Substitutions in an antibody Fv designed against a HicB family antitoxin

The target is a bacterial HicB family antitoxin from a type II toxin-antitoxin system.

Target sequence: MRYPIAIEPGTDGSAYGVIVPDLPGCFSAGNTLDEAVANAEEAILLFLEDAIEEGTMPPAASTLEALRSRADFSGWTWALANVDLAKLSTKAVRVNITVPDRLLTAIDSYAERHGETRSGFLTRAAMEAMRAA

Starting Fv, numbered sequentially along each chain: VH: EVKLVESGPELKKPGETVKISCKASGFISTYDIINWVKQAPGKGLKWMGWIDIEYGEPTYADDFKGRFAFSLETSASTAYLQINNLKNEDTATYFCARHPASGAMQQYWGQGTTLTVSS VL: DIVMTQAPATLSVTPGDRVSLSCRASQSVYSNAYWYQQKSHESPRLLLKYVNIRESGIPSRFSGSGSGSDFTLTINSVEPEDVGMYYCQNIVYPPRTFGGGTKLEIK

This is the structural model for those sequences.
Amino acid sequence: MRYPIAIEPGTDGSAYGVIVPDLPGCFSAGNTLDEAVANAEEAILLFLEDAIEEGTMPPAASTLEALRSRADFSGWTWALANVDLAKLSTKAVRVNITVPDRLLTAIDSYAERHGETRSGFLTRAAMEAMRAA
Amino acid sequence: EVKLVESGPELKKPGETVKISCKASGFISTYDIINWVKQAPGKGLKWMGWIDIEYGEPTYADDFKGRFAFSLETSASTAYLQINNLKNEDTATYFCARHPASGAMQQYWGQGTTLTVSS
Amino acid sequence: DIVMTQAPATLSVTPGDRVSLSCRASQSVYSNAYWYQQKSHESPRLLLKYVNIRESGIPSRFSGSGSGSDFTLTINSVEPEDVGMYYCQNIVYPPRTFGGGTKLEIK
């Protein structure tokens, strides 16, 4: 799952600040760009973990194009923070489900092409479907 | 330079309502948030929640769901804390604090509003 | 909720001492911890953001270290004006809990 992040233009050796526009109150910073991005990914993961633990669905990620057009971010650097939903600290529970065999094959092929596991795909798809409600 | 000025001290009775204002001077980003923090006499800081500037959506800590309401008047650069049905335990100093979205920008605190609730 | 535990509760020192204040989170907050100073009858003042980034105007004698769940505020050489309360804060998990505080006083 990817969230756009806006990285503040640096001034005179100051730290890099980061905003996650889709997640109000989710900020990070770092002394280098790499640190700022890594810290943003950690902050997003914690934000998502808290939302799921509270039984709420996190906001959908905006497109980078929609966000870059905002005047508030003139001169800011844009990146995509990659958040691995498998790193959520909640305990994984093994479950058995019945899925039509051709659909399961399609799921596995899709997940493989997109760098996901079967479990990762199903988790992401469930979250997306529940948010749309 | 950003500055936060809160409304003056309040003396109230149980059951009444108070509305504390926090007026910002200077620039506020739409991604900034305004925190509210309670400090009872002789006690530490207790986070009450925040309100985001862009959407005006409040988030409350569990202890502050119900009688407490955060709001904004963006045209006046003012945030509000309203406390309904006041109780003696609401006696405290209430701070507003601007948490800037930018890591390079300063955090600013209001001077605090002292509320005394006594029967 | 994340509990932020500060130690010691009170620290009595002599000017010029190097001191360290401890803050422990009940679960990892990574680098998402802030440090505040509050002098008597004043608003809190942010000292350090994201563990070790000094706020503008904060003297270099204040420094921070740690990550995950263990954080330390160090005052390299205490000055008389440093008397007051010091709080850490979790800034990522709602509620954004403060620690209970450490009182710094001069002998």

All structures and binding outcomes described here are computational predictions, not measurements.

The first variant combines VH Gly103Ala with VL Tyr30Arg and Asn32Glu, and its predicted binding is essentially unchanged. In CDR-H3, VH Ala103 keeps the backbone hydrogen bond to target Glu8. In CDR-L1, VL Arg30 adds a salt bridge to target Glu42 but gives up the tyrosine's packing against target Leu46, while VL residue 32 remains peripheral. These effects may offset one another. The starting design remains the baseline.

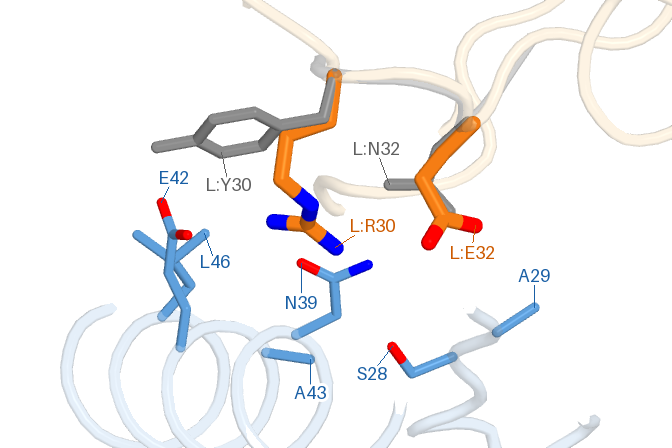
VL Tyr30Arg and Asn32Glu near target Ser28, Ala29, Glu42 and Leu46, with the old binder overlaid on the new pose (old side chains gray, new ones orange, target residues blue). Each close-up shows one of several predicted models, with close polar atoms joined by dashes; a bond that most other predictions lack is treated as absent in the text.

VL Pro94Arg, in CDR-L3, is predicted to be beneficial. The proline only grazes target Asp50, whereas the arginine forms a salt bridge and a backbone hydrogen bond with it and packs against both Asp50 and target Glu54. A long, positively charged side chain probably suits this acidic stretch of helix. The variant becomes the baseline.

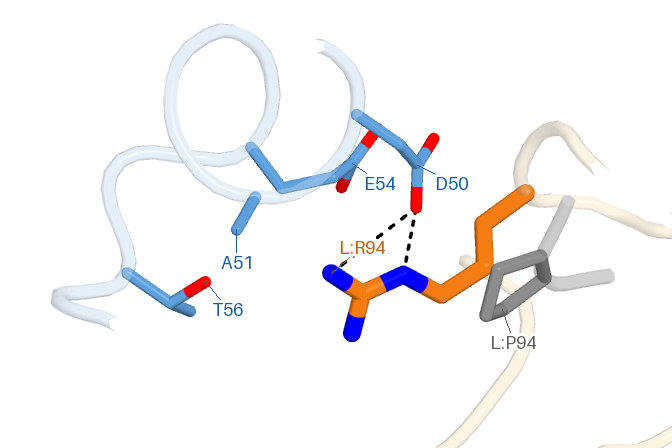
VL Pro94Arg beside target Asp50 and Glu54.

VH Ala104Gln together with VL Asn32Asp and Tyr50Met lowers predicted affinity. VH Gln104 gains hydrogen bonds to target Glu8 and Pro9. In CDR-L2, however, VL Tyr50 lies against target Phe27, Ser28 and Ala29 and hydrogen bonds to the Ser28 backbone, and methionine exchanges all of this for contact with target Asn39. VL Asp32 also brings a negative charge close to target Glu42. Either VL substitution could explain the loss, and the baseline is kept.

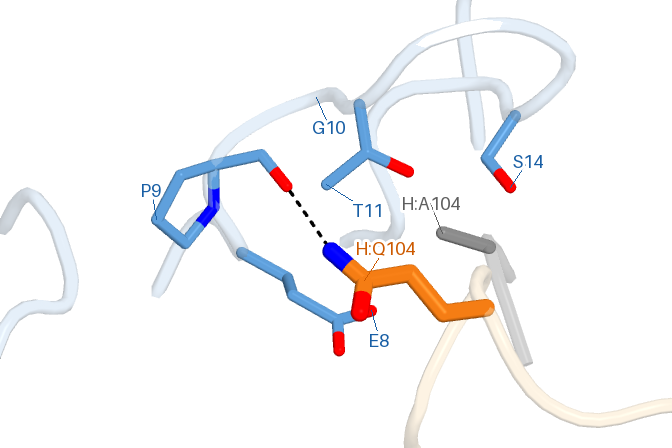
VH Ala104Gln near target Glu8 and Pro9, with the old binder overlaid on the new pose.

With VL Arg96Ser, in CDR-L3, predicted binding is weaker. The arginine hydrogen bonds to the backbone of target Gly25, while serine, apparently too short, makes no lasting contact. Nearby, VL Tyr93 and Arg94 lose their packing against target Asp50 and Glu54, respectively. The substitution is not carried forward.

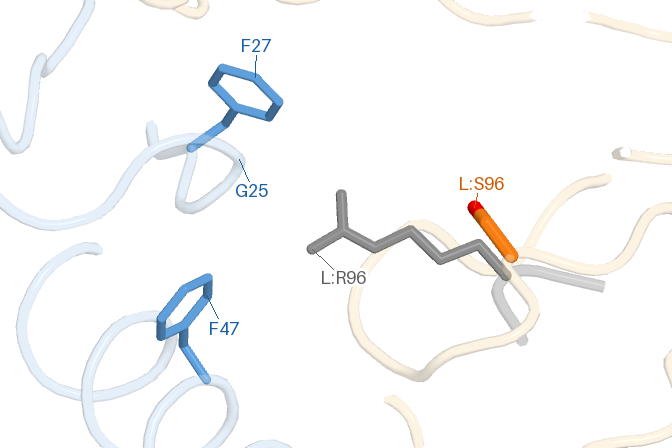
VL Arg96Ser with target Gly25, Phe27 and Phe47.

VL Tyr30His is predicted to be neutral. Histidine rests against target Glu42 and Leu46 just as tyrosine does, so the smaller ring seems to serve equally well on this helix. The baseline stays the same.

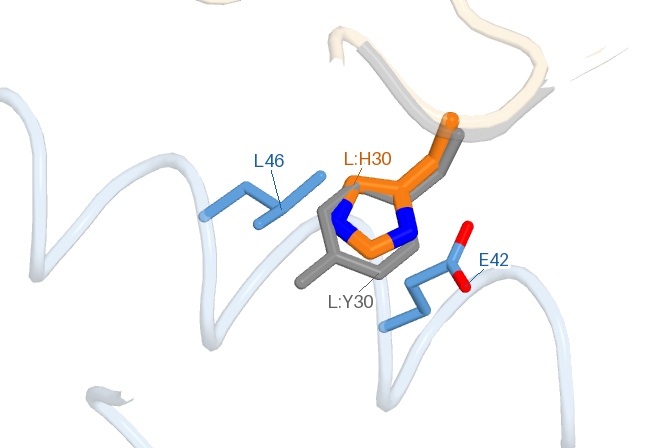
VL Tyr30His beside target Glu42 and Leu46.

Combining VL Asn32Lys, Val92Leu and Arg94Tyr produces a large predicted loss. The variant cannot be placed reliably on the target, so its contacts are unknown. In the baseline, VL Val92 packs against target Leu46 and VL Arg94 engages target Asp50 and Glu54. Removing the arginine's charge or crowding the helix with leucine might contribute, but the three substitutions cannot be separated, and none is retained.

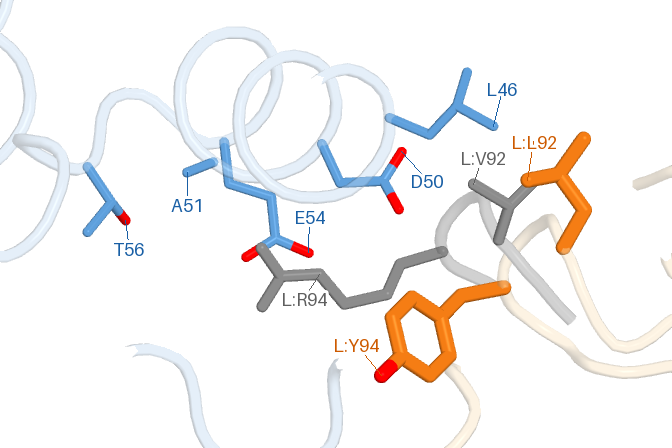
VL Arg94Tyr and Val92Leu with target Leu46, Asp50 and Glu54.

VL Tyr93Gly leaves predicted binding about the same. The tyrosine's hydrogen bond to target Glu49 and its packing against target Asp50 disappear. Other contacts shift, with VL Arg94 gaining a salt bridge to target Glu54 and VL Val92 reaching target Ala43. Either the tyrosine contributes little or these adjustments compensate for its removal. The baseline is unchanged.

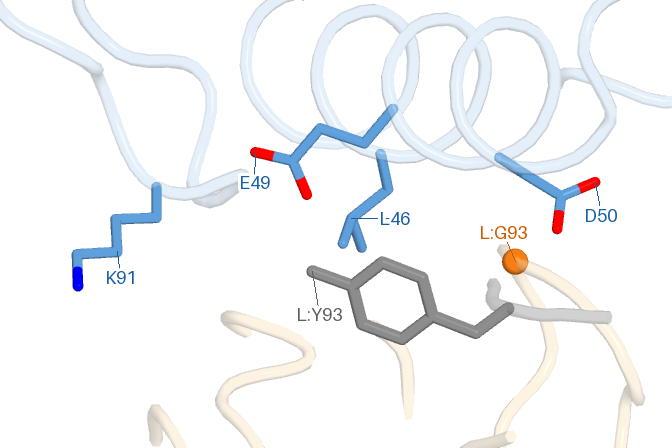
VL Tyr93Gly near target Leu46, Glu49 and Asp50.

For VH Ile33Arg, in CDR-H1, predicted affinity is much lower. The isoleucine sits against target Gly25 and Phe27, and with arginine there the complex has no dependable predicted arrangement. A long, charged side chain is probably hard to accommodate at this nonpolar contact. Isoleucine is kept.

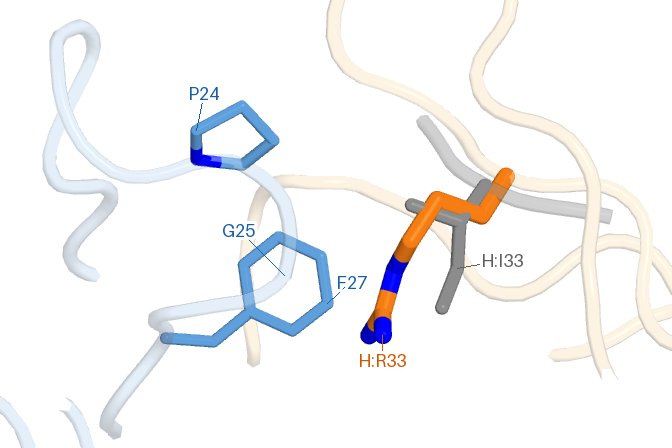
VH Ile33Arg with target Pro24, Gly25 and Phe27.

With VL Tyr93Arg, predicted binding is improved. Where tyrosine offers a hydrogen bond to target Glu49 and packing against Asp50, arginine forms salt bridges with both and lies against target Leu46. The neighbouring VL Arg94 moves its salt bridge from target Asp50 to Glu54, so the two arginines share the acidic face of the helix. Since glycine at position 93 is predicted to be neutral, the gain probably comes from the added charge and not from removing the ring. This variant becomes the baseline.

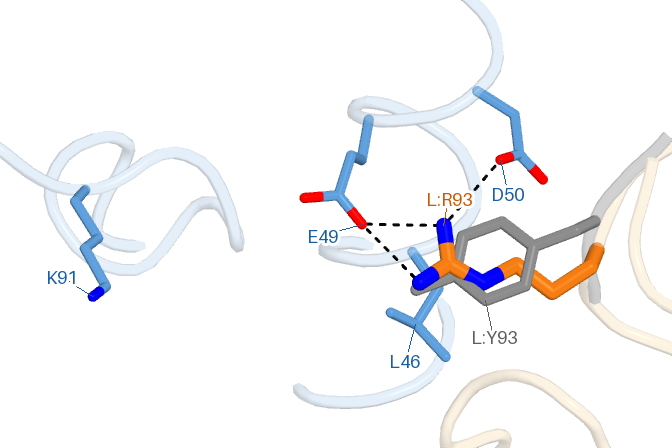
VL Tyr93Arg near target Leu46, Glu49 and Asp50.

A variant carrying VH Tyr31Arg with VL Val29Ile and Arg93Gly is predicted to be deleterious. In CDR-H1, VH Arg31 keeps contact with target Ile19 and Phe73 and forms a salt bridge with target Asp72, but it lacks the tyrosine's contacts with target Pro21 and Arg70. VL Gly93 forfeits the salt bridges to target Glu49 and Asp50, while VL residue 29 only brushes target Leu46 in either form. Losing VL Arg93 could suffice to explain the result, so the effect of VH Arg31 is unresolved. The baseline is retained.

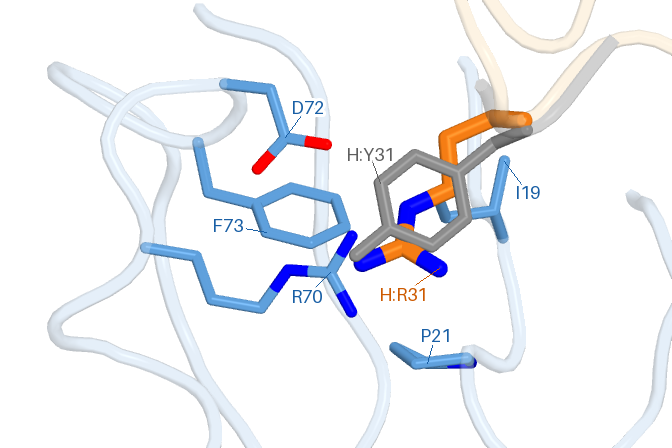
VH Tyr31Arg among target Ile19, Pro21, Arg70, Asp72 and Phe73.

VL Arg96Phe reduces predicted binding. Phenylalanine cannot supply the side-chain hydrogen bond to the target Gly25 backbone and finds no stable contact of its own. Both a small polar residue and a large aromatic one thus fall short here, which suggests that the position needs reach combined with a hydrogen bond donor. Arginine stays.

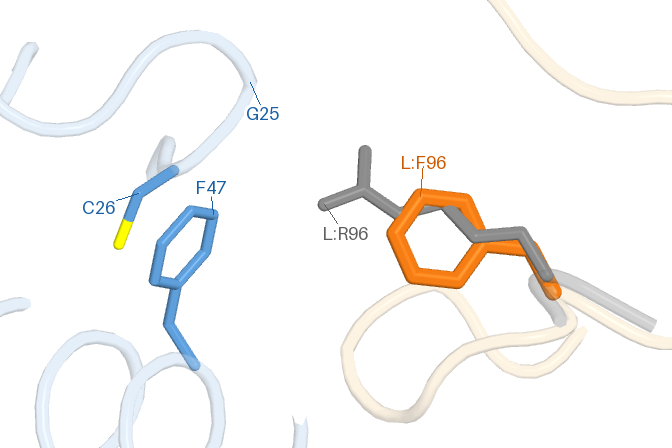
VL Arg96Phe with target Gly25, Cys26 and Phe47.

VH Glu54Asp and Gly103Phe, together with VL Tyr30Ala, give a predicted gain. VH Phe103 preserves the backbone hydrogen bond to target Glu8 and adds packing against target Ala15, Gly17 and Ala29, small residues that plausibly leave room for a ring. In CDR-H2, the shorter VH Asp54 loses the salt bridge to target Arg70, and VL Ala30 touches target Glu42 but no longer Leu46. The new aromatic packing is a likely contributor, although no variant isolates it. All three substitutions enter the baseline.

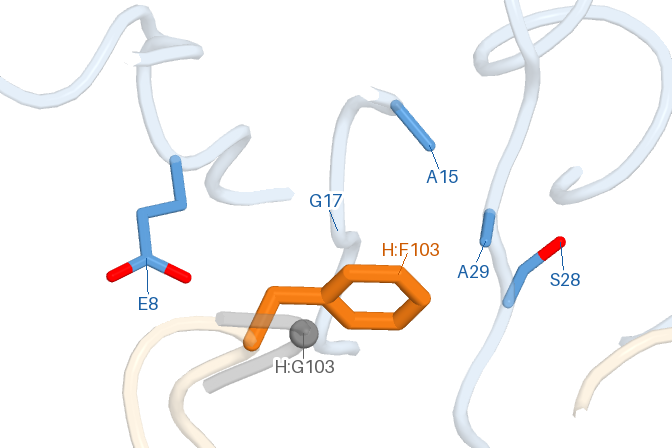
VH Gly103Phe with target Glu8, Ala15, Gly17 and Ala29.

Predicted affinity is about the same with VH Met105Asn. Neither side chain at this CDR-H3 position makes persistent contact with the target, which is consistent with the lack of effect. The baseline keeps methionine.

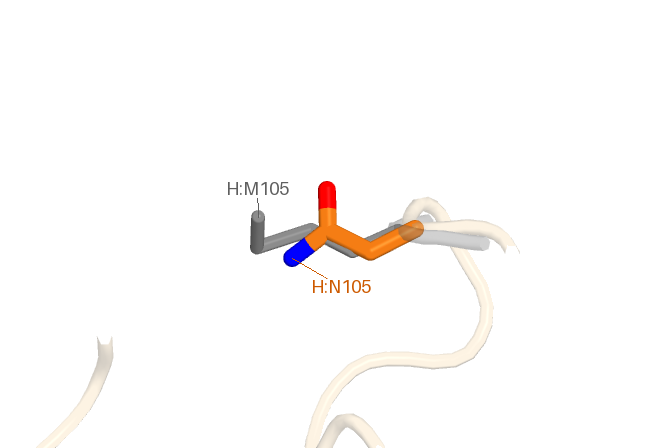
VH Met105Asn, with no target residue close enough to be drawn.

VL Ala30His is predicted to be neutral. Histidine maintains the packing against target Glu42 and adds a hydrogen bond to it. That bond brings no evident advantage, perhaps because water competes for the same groups. Alanine remains in the baseline.

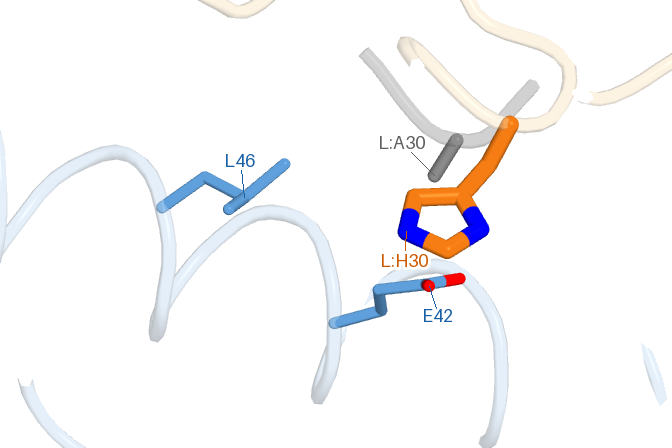
VL Ala30His beside target Glu42 and Leu46.

When VH Ala101Glu and Met105Asn are combined with VL Val92Ala, predicted binding is weaker. VH Glu101 presses against target Ile19 and Phe27, which alanine only skims, and so places a charge on a hydrophobic patch. VL Ala92 loses the valine's packing against target Ala43 and Leu46, and VL Tyr50 loses its hydrogen bond to target Ser28. Because VH Met105Asn alone is predicted to be neutral, one or both of the other substitutions are probably responsible. The variant is not carried forward.

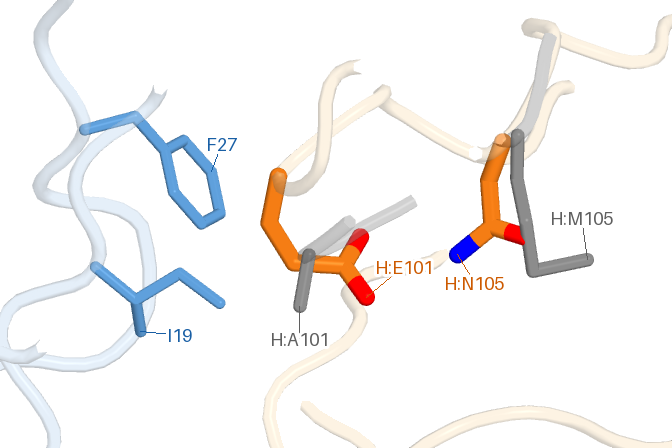
VH Ala101Glu and Met105Asn with target Ile19 and Phe27.

VH Tyr31Phe leaves predicted binding unchanged. Phenylalanine retains the packing against target Ile19, Pro21, Arg70 and Phe73 and loses only the hydrogen bond to Arg70. The hydroxyl therefore appears dispensable, though the baseline keeps tyrosine.

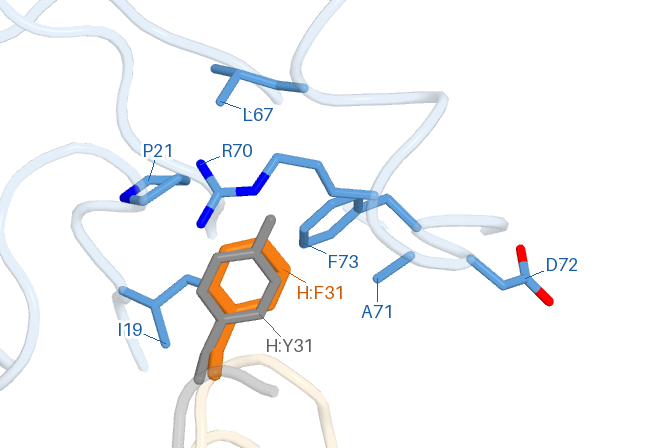
VH Tyr31Phe among target Ile19, Pro21, Arg70 and Phe73.

VL Ser31Thr, in CDR-L1, brings neither a predicted gain nor a loss. Both residues make only glancing contact with target Asn39, so the extra methyl group seems to have little to act on. The baseline stands.

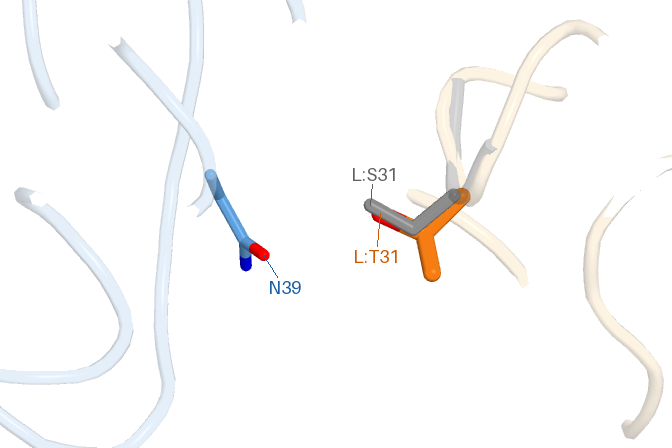
VL Ser31Thr beside target Asn39.

The best design overall carries VH Glu54Asp and Gly103Phe with VL Tyr30Ala, Tyr93Arg and Pro94Arg. Its predicted binding is much stronger than that of the starting design, and its interface is modelled with confidence.

Final Fv: VH: EVKLVESGPELKKPGETVKISCKASGFISTYDIINWVKQAPGKGLKWMGWIDIDYGEPTYADDFKGRFAFSLETSASTAYLQINNLKNEDTATYFCARHPASFAMQQYWGQGTTLTVSS VL: DIVMTQAPATLSVTPGDRVSLSCRASQSVASNAYWYQQKSHESPRLLLKYVNIRESGIPSRFSGSGSGSDFTLTINSVEPEDVGMYYCQNIVRRPRTFGGGTKLEIK

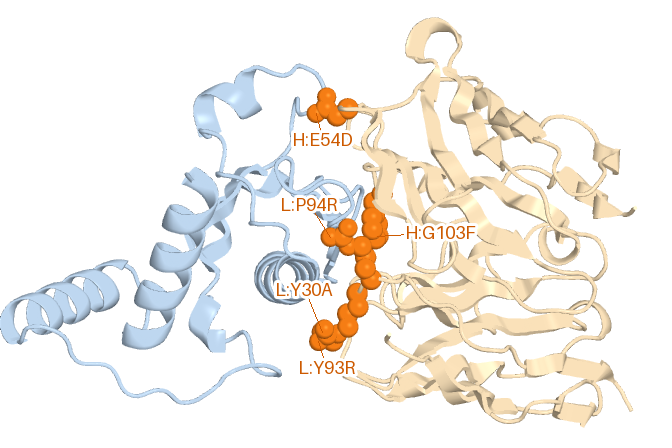
The final complex, with the target in pale blue, the binder in pale orange and the side chains that differ from the start as orange spheres.

Against this target, the predictions favor positive charge facing the acidic helix. Arginines at VL 93 and 94 pair with target Glu49, Asp50 and Glu54, and each improves predicted binding as a single substitution. Arginine is also favored at VL 96, where it reaches the backbone of target Gly25.

On the target's nonpolar surfaces, the predictions favor hydrophobic side chains: isoleucine at VH 33 against target Gly25 and Phe27, and tyrosine or phenylalanine at VH 31 against target Ile19, Pro21 and Phe73. Evidence from combined substitutions, which is less direct, supports phenylalanine at VH 103 over target Ala15, Gly17 and Ala29, tyrosine at VL 50 along the target strand from Phe27 to Ala29, and valine at VL 92 against target Ala43 and Leu46. VL 30, VL 31 and VH 105 appear tolerant of the residues tried.

The predictions disfavor arginine at VH 33 and replacements of VL Arg96 that break its hydrogen bond. More tentatively, they argue against removing the charges at VL 93 and 94, placing glutamate at VH 101 against target Ile19 and Phe27, and bringing an acidic side chain close to target Glu42.